User: The target is a hemerythrin-like domain-containing protein from Mycobacteriaceae.

Target sequence: MSATLSAALEHEHRIIDRGIEIFADSADNHVTAEQRDALVNAVAVLRRHIYLEEEYLFPPLRAAGMVGPVMVMVHEHAQMWPLLDQIDECLADGDAAKAAQLCRELLTQLGSHNWKEERILYPQADDTLSAADRDEMSDLVATAQVPEGWVCHGAVKGDQTVS

Starting minibinder: NPLIERFLKTALELAKNGTKEEKIDFFKEVAKEVEEAGIDSEDLDIIKELAKDSAKKESSLDVMLFAGMLITTLKIALRRQ

The predicted pose of the binder on its target:
């Protein structure tokens, strides 16, 4: 099917969207185990997707001159990260109505975020990264696991050096 | 590039003191000037949509970040000319 890194990353965007939409579209008084499981999986895929981007995709893009775009993406990841945490909390508390509300907010943020990646950053990755770097990233998309305790870079408070 | 330099200067001023209406007007003017410069239609569509998204930003930090993204995207499009 598709062999490009950009196609693989876009595919993950669709998987993530679908899992969140399944829950967001459910009736608040009628959430099935399958719908909850789909959302749990989509959040996990999204966190892993962010990890792969920030640790493996963004550094070479930044080195290739994509500093502004990468900064916007990292900033937007930081806006989404607490929202993911809140969704996890609502699911643990059994508050499906609040989780659905948060999912709709997340989908709005993802739509704008994903558009910029797909139209601006990912084509640059296809054009400027070496075949070896793209192959490595494609392998990581298939196999990588997020280290325990990893938090996206813009959400790490220790990154802001205390003056 | 004089076009890029002017856009950057204006974006910085708007980040500090710009109203929502002034930001909207700025991004409309960017789209118009880029179109008049003869940028490829595909790149023009991307820049227009990014300018629209950027106009929604309210904080000075967000405006500066999105101006940086817009300028980088424009530089890439101009190199393809």
């Amino acid at each position: 099917m598709s062999a490009t890194l950009s196609a693989a990353l876009e595919h993950e965007h669709r998987i993530i969207d679908r899992g969140i939409e399944i829950f967001a579209d459910s009736a608040d008084n009628h959430v099935t185990a399958e719908q909850r499981d789909a959302l749990v999986n989509a959040v996990a895929v999204l966190r892993r997707h962010i990890y792969l981007e920030e640790e493996y995709l963004f550094p070479p893009l930044r080195a290739a001159g994509m500093v502004g775009p990468v900064m916007v993406m990292v900033h937007e990841h930081a806006q989404m990260w607490p929202l993911l945490d809140q969704i996890d909390e609502c699911l643990a508390d059994g508050d499906a109505a609040k989780a659905a509300q948060l999912c709709r907010e997340l989908l709005t943020q993802l739509g704008s975020h994903n558009w910029k990646e797909e139209r601006i950053l990912y084509p640059q990755a296809d054009d400027t990264l070496s075949a070896a770097d793209r192959d490595e990233m494609s392998d990581l998309v298939a196999t990588a696991q997020v280290p325990e305790g990893w938090v996206c870079h813009g959400a790490v408070k220790g990154d802001q050096t205390v003056s | 590039n004089p076009l890029i330099e002017r856009f950057l200067k204006t974006a910085l001023e708007l980040a500090k003191n710009g109203t929502k209406e002034e930001k909207i007007d700025f991004f409309k003017e960017v789209a118009k000037e880029v179109e008049e410069a003869g940028i490829d239609s595909e790149d023009l569509d991307i820049i227009k949509e990014l300018a629209k998204d950027s106009a929604k930003k309210e904080s000075s930090l967000d405006v500066m970040l999105f101006a940086g993204m817009l300028i980088t995207t424009l530089k890439i499009a101009l190199r393809r000319q």

Advisor: All structures and effects described here come from a prediction model, and real binding may differ.

User: The first candidate puts asparagine in place of the binder's Asp25, phenylalanine in place of Met69, glutamine in place of Thr72 and lysine in place of Arg80. On the target, Met69 packs against Pro69, Val72, Met73, Lys116 and Ile120, Thr72 meets Met66 and Pro69, and Arg80 grazes Gln124. Asp25 has no steady contact. Is this a stronger binder?

Advisor: No, it is predicted to be far weaker, with no reliable bound arrangement. No single substitution can be blamed, and the starting design remains the baseline.

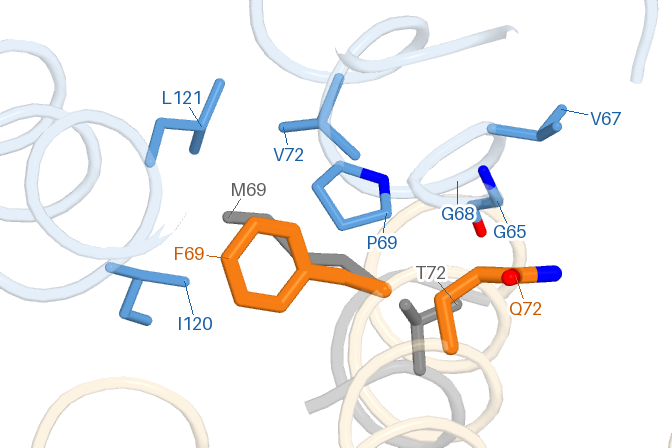
Phe69 and Gln72 near target Pro69, Val72 and Ile120, with old side chains gray, new ones orange and target residues blue. Each close-up shows one of several predicted models, with close polar atoms joined by dashes; the text goes by what most predictions agree on, which may be fewer bonds.

User: Next come leucine in place of Phe7 and isoleucine in place of Leu61, again with Asn25 and Phe69. Phe7 makes no lasting contact, and Leu61 brushes the target's His75. Does this weaken the interaction?

Advisor: No, the modelled interaction tightens, and this becomes the baseline. Phe69 keeps methionine's partners and adds the target's Leu121, while the other new residues have no steady contacts. The ring plausibly fills that hydrophobic patch better, though its effect isn't isolated. Suspicion for the previous result shifts toward Gln72 or Lys80.

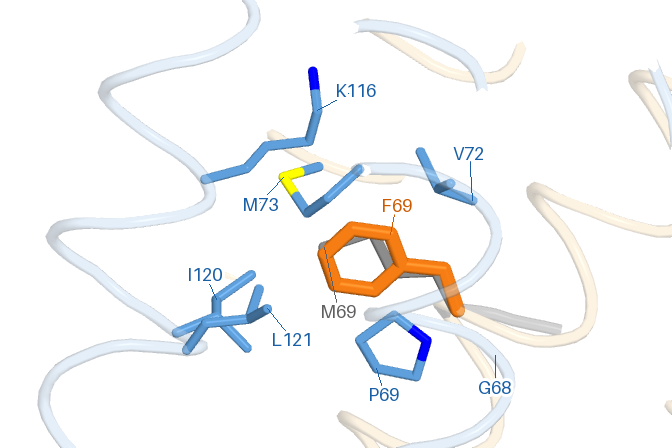
Phenylalanine in place of Met69, near target Pro69, Val72, Ile120 and Leu121.

User: The binder's Leu50 lies against the target's Trp115 and Lys116. Would I regret ordering aspartate in its place?

Advisor: Probably; predicted binding gets much worse. Asp50 forms a salt bridge with Lys116 but sits near the target's negative Glu76, and the binder's Ile46 and Glu49 lose their packing. The new ion pair apparently cannot replace hydrophobic cover for Trp115.

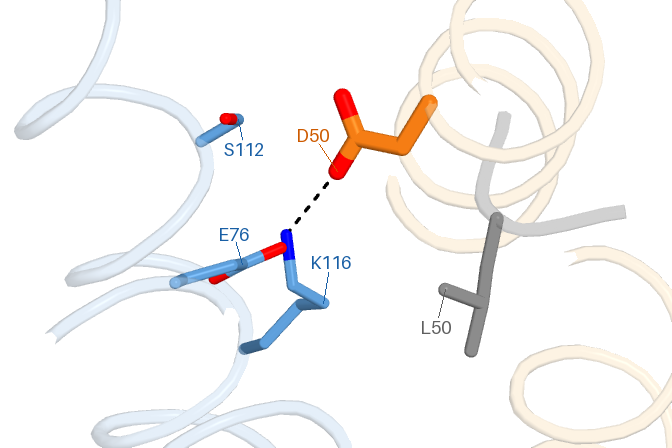
Aspartate in place of Leu50, near target Glu76 and Lys116, with the old binder laid onto the new pose.

User: On binder helix 4, take alanine in place of Asp62, valine in place of Leu65, threonine in place of Phe66 and aspartate in place of Thr72. Asp62 hydrogen-bonds to the target's His75, Leu65 meets Met71 and His75, Phe66 meets Val72, and Thr72 meets Met66 and Pro69. My colleague thinks this binds more poorly. Is that true?

Advisor: Yes, by a wide predicted margin, and no convincing complex emerges. Removing a hydrogen bond, shrinking hydrophobic side chains and putting charge beside a nonpolar patch could each contribute.

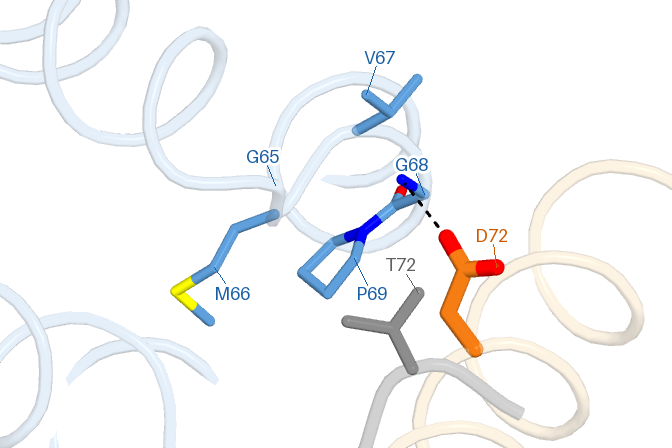
Aspartate in place of Thr72, near target Met66 and Pro69.

User: Ala67, also on helix 4, makes no steady target contact. Does phenylalanine in its place give a stronger binder?

Advisor: Yes, stronger in the prediction, so it joins the baseline. Phe67 has no steady contact either, but the binder's Glu42 and Asp45 gain salt bridges with the target's Arg119, while Leu50 leaves Lys116. The ring may act indirectly, adjusting how the binder's helices sit together.

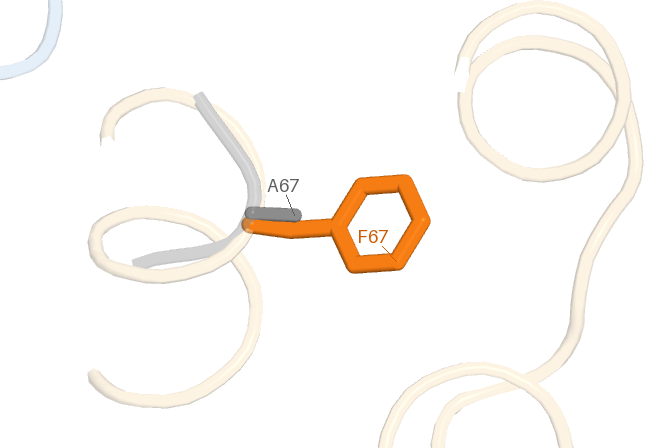
Phenylalanine in place of Ala67, with no target residue close enough to draw.

User: Does proline in place of Asp62, the hydrogen-bond partner of the target's His75, weaken the interaction?

Advisor: Yes, the computed interaction weakens sharply, leaving no trustworthy pose. Proline cannot make that side-chain bond and may also distort helix 4.

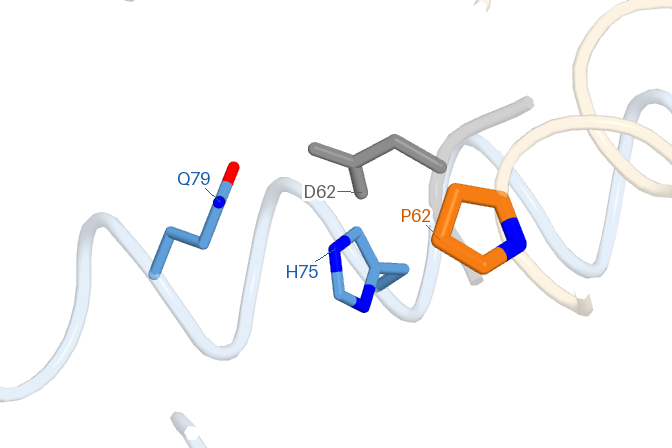
Proline in place of Asp62, near target His75 and Gln79.

User: The binder's Phe66 now rests on the target's Val72 and Lys116. Is leucine in its place something I'd regret?

Advisor: Probably; binding is expected to drop steeply. Leu66 keeps Val72 but misses Lys116, and the binder's Thr72 loses the target's Met66. Hydrophobicity alone seems insufficient without the ring's reach.

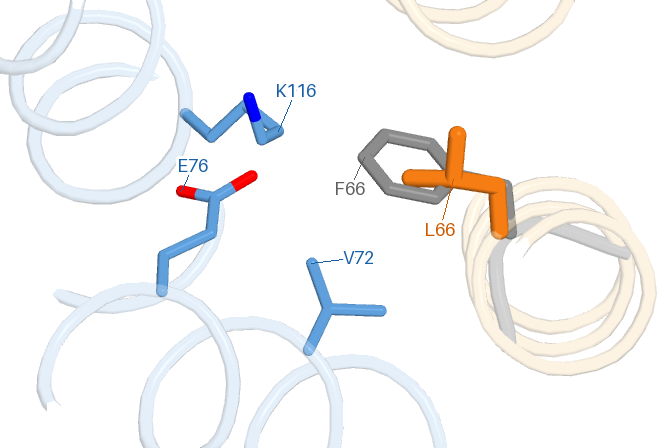
Leucine in place of Phe66, near target Val72 and Lys116.

User: In this baseline, Phe69 touches the target's Pro69, Val72, Lys116 and Ile120. My colleague expects poorer binding with isoleucine in its place. Do you agree?

Advisor: Yes, the prediction is much poorer. Ile69 retains Pro69, Val72 and Ile120 but loses Lys116, and the binder's Thr72 again leaves Met66. A shorter, branched side chain probably fills this space less well.

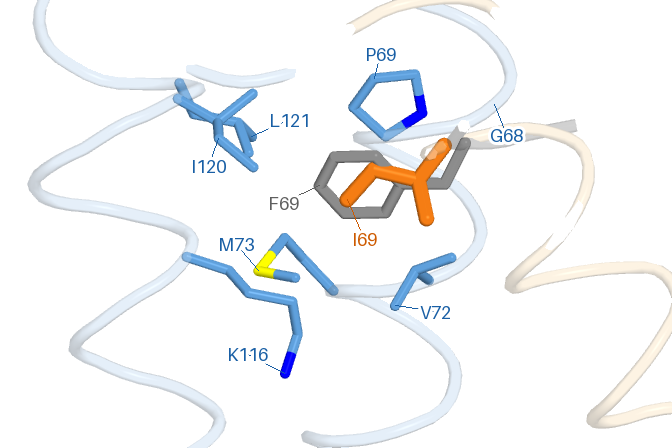
Isoleucine in place of Phe69, near target Pro69, Val72, Lys116 and Ile120.

User: On binder helix 3, Ile46 packs against the target's Arg119 and Ile120. Is the candidate with threonine in its place stronger?

Advisor: No, it is modelled as weaker. Thr46 holds only Ile120, and the binder's Glu42 loses its salt bridge. Isoleucine's larger nonpolar surface may help position Arg119 for pairing.

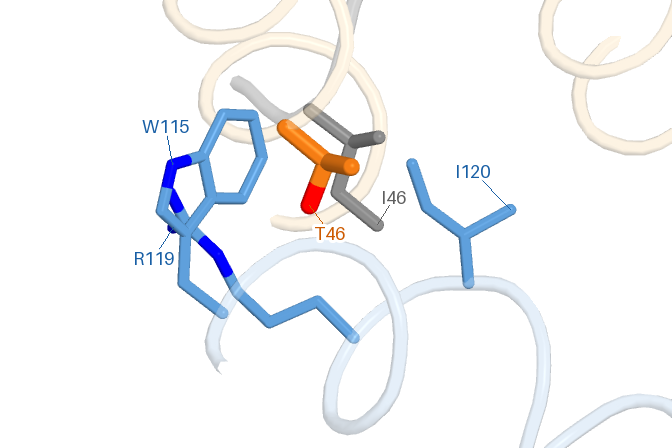
Threonine in place of Ile46, near target Arg119 and Ile120.

User: The binder's Glu49 leans on the target's Trp115. Does aspartate in its place weaken the interaction?

Advisor: No, the predicted interaction is essentially unaffected, and the baseline keeps Glu49. Asp49 still meets Trp115 and gains a salt bridge to Arg119 as the binder's Asp45 loses its own, likely an even trade.

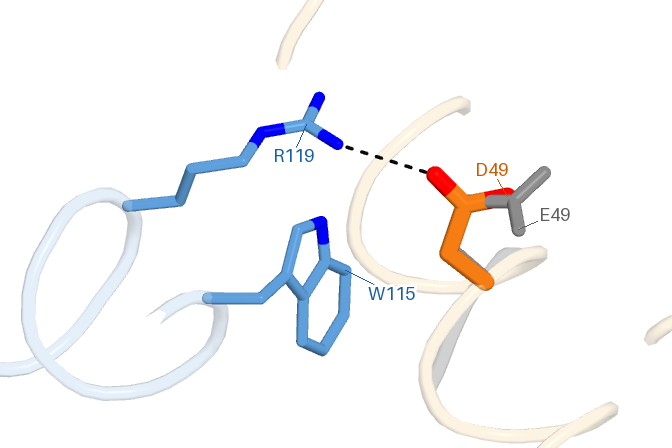
Aspartate in place of Glu49, near target Trp115 and Arg119.

User: Would I regret alanine in place of Phe69, which spans the target's Pro69, Val72, Lys116 and Ile120?

Advisor: Probably; computed binding falls a long way. Ala69 reaches only Pro69, presumably leaving the hydrophobic patch largely unfilled.

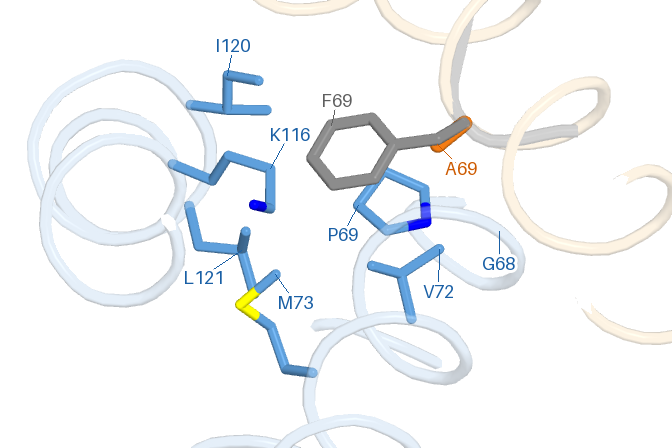
Alanine in place of Phe69, near target Pro69, Val72 and Ile120.

User: My colleague thinks tyrosine in place of Glu49, against the target's Trp115, binds more poorly. Is that so?

Advisor: Yes, far more poorly in the model. Tyr49 keeps Trp115 and hydrogen-bonds to the target's Ser112, but the binder's Asp45 loses Arg119 and its Ile76 loses Met66. Extra bulk may shift the binder, and the lost negative charge may matter too.

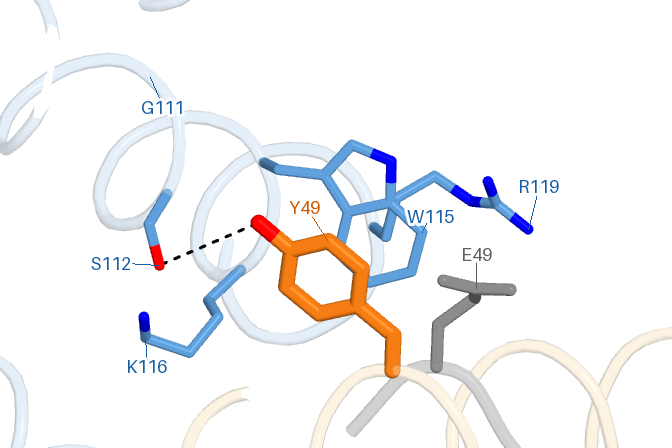
Tyrosine in place of Glu49, near target Ser112, Trp115 and Arg119.

User: The binder's Glu42 forms a salt bridge with the target's Arg119. Does glutamine in its place bind more strongly?

Advisor: No, it is predicted to be much weaker. Gln42 only skims Arg119, and Asp45's bridge also disappears. Since glutamine is similar in size, charge is the likely difference.

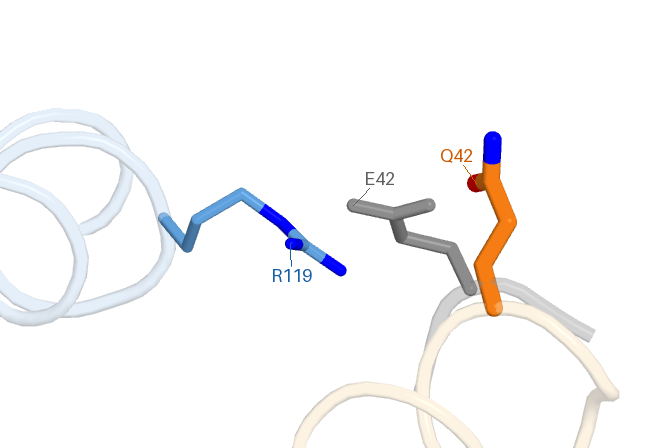
Glutamine in place of Glu42, near target Arg119.

User: Now take aspartate in place of both Glu42 and Glu49, and isoleucine in place of both Phe66 and Thr72. On the target, these touch Arg119, Trp115, Val72 with Lys116, and Met66 with Pro69, respectively. Does the interaction weaken?

Advisor: Yes, greatly in the prediction, which finds no dependable pose. Losing the Phe66 ring is a reasonable suspect, given the leucine result, but the substitutions can't be separated here.

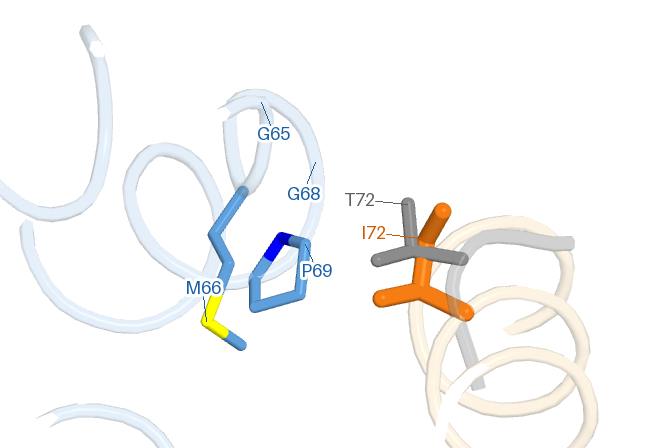
Isoleucine in place of Thr72, near target Met66 and Pro69.

User: Would I regret just aspartate in place of Glu42, the partner of the target's Arg119?

Advisor: Not really; expected binding is about the same, and Glu42 stays. Asp42 hardly reaches Arg119, yet Asp45's bridge survives. Compared with glutamine, this suggests that nearby negative charge matters more than a direct bridge from position 42.

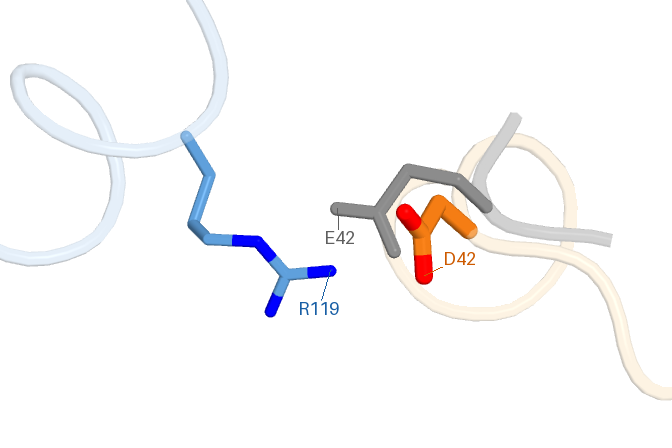
Aspartate in place of Glu42, near target Arg119.

User: The binder's Asp45 also pairs with the target's Arg119. Is my colleague correct that tyrosine in its place binds more poorly?

Advisor: Yes, predicted binding is far poorer, with no credible docking. Tyrosine removes a charge and adds bulk, either of which could disrupt the acidic cluster around Arg119.

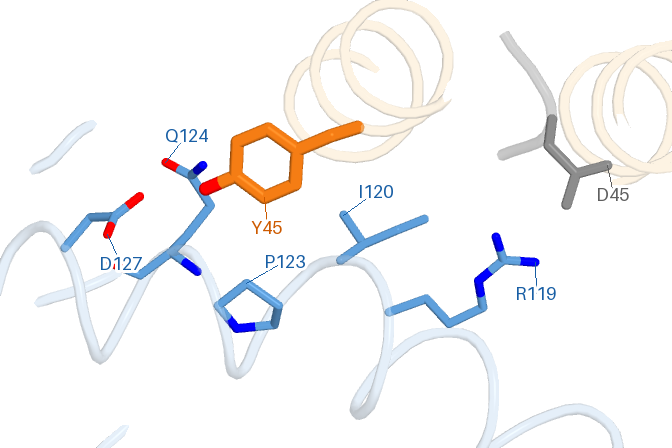
Tyrosine in place of Asp45, laid onto the earlier pose near target Arg119 and Ile120.

User: The binder's Asp53 hydrogen-bonds to the target's Ser112 and forms a salt bridge with Lys116. Does glutamate in its place make a stronger binder?

Advisor: Yes, stronger as modelled, and it becomes the baseline. Glu53 gives up Ser112 and lies near the target's negative Glu76, but keeps the bridge and now packs along Lys116. The longer side chain probably fits that lysine better.

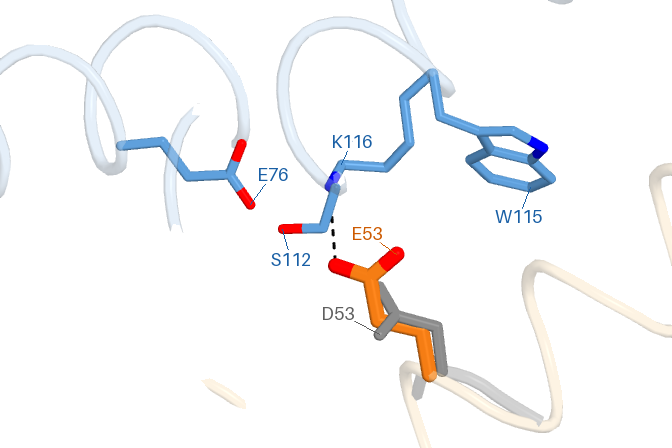
Glutamate in place of Asp53, near target Glu76, Ser112 and Lys116.

User: Which design is best overall, and what does this target want?

Advisor: That last candidate, which carries Leu7, Asn25, Glu53, Ile61, Phe67 and Phe69. It has a confidently modelled interface and is predicted to bind far better than the start.

Final sequence: NPLIERLLKTALELAKNGTKEEKINFFKEVAKEVEEAGIDSEDLDIIKELAKESAKKESSIDVMLFFGFLITTLKIALRRQ

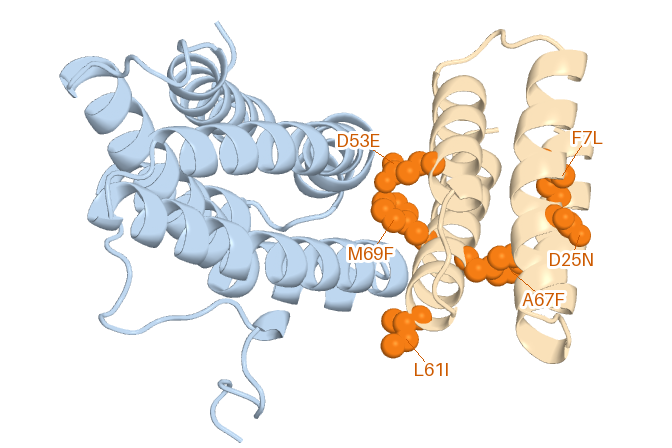
The final complex, with the target pale blue, the binder pale orange and side chains that differ from the start as orange spheres.

On binder helix 4, the predictions favor phenylalanine at 66 and 69, covering the target's surface around Val72, Lys116 and Ile120, and at 67, apparently as indirect support. Asp62 and Leu65 meet the target's His75, while Thr72 and Ile76 meet its Pro69 and Met66, though of these only Asp62 is changed alone.

On helix 3, they favor hydrophobic Ile46 and Leu50 against the target's Ile120 and Trp115, acidic residues at 42, 45 and 49 near its Arg119, and glutamate at 53 for its Lys116.

They argue against smaller aliphatic residues at 66 or 69, polar ones at 46 or 50, proline at 62, and uncharged replacements in the acidic cluster, even when a substitution brings a new hydrogen bond or salt bridge.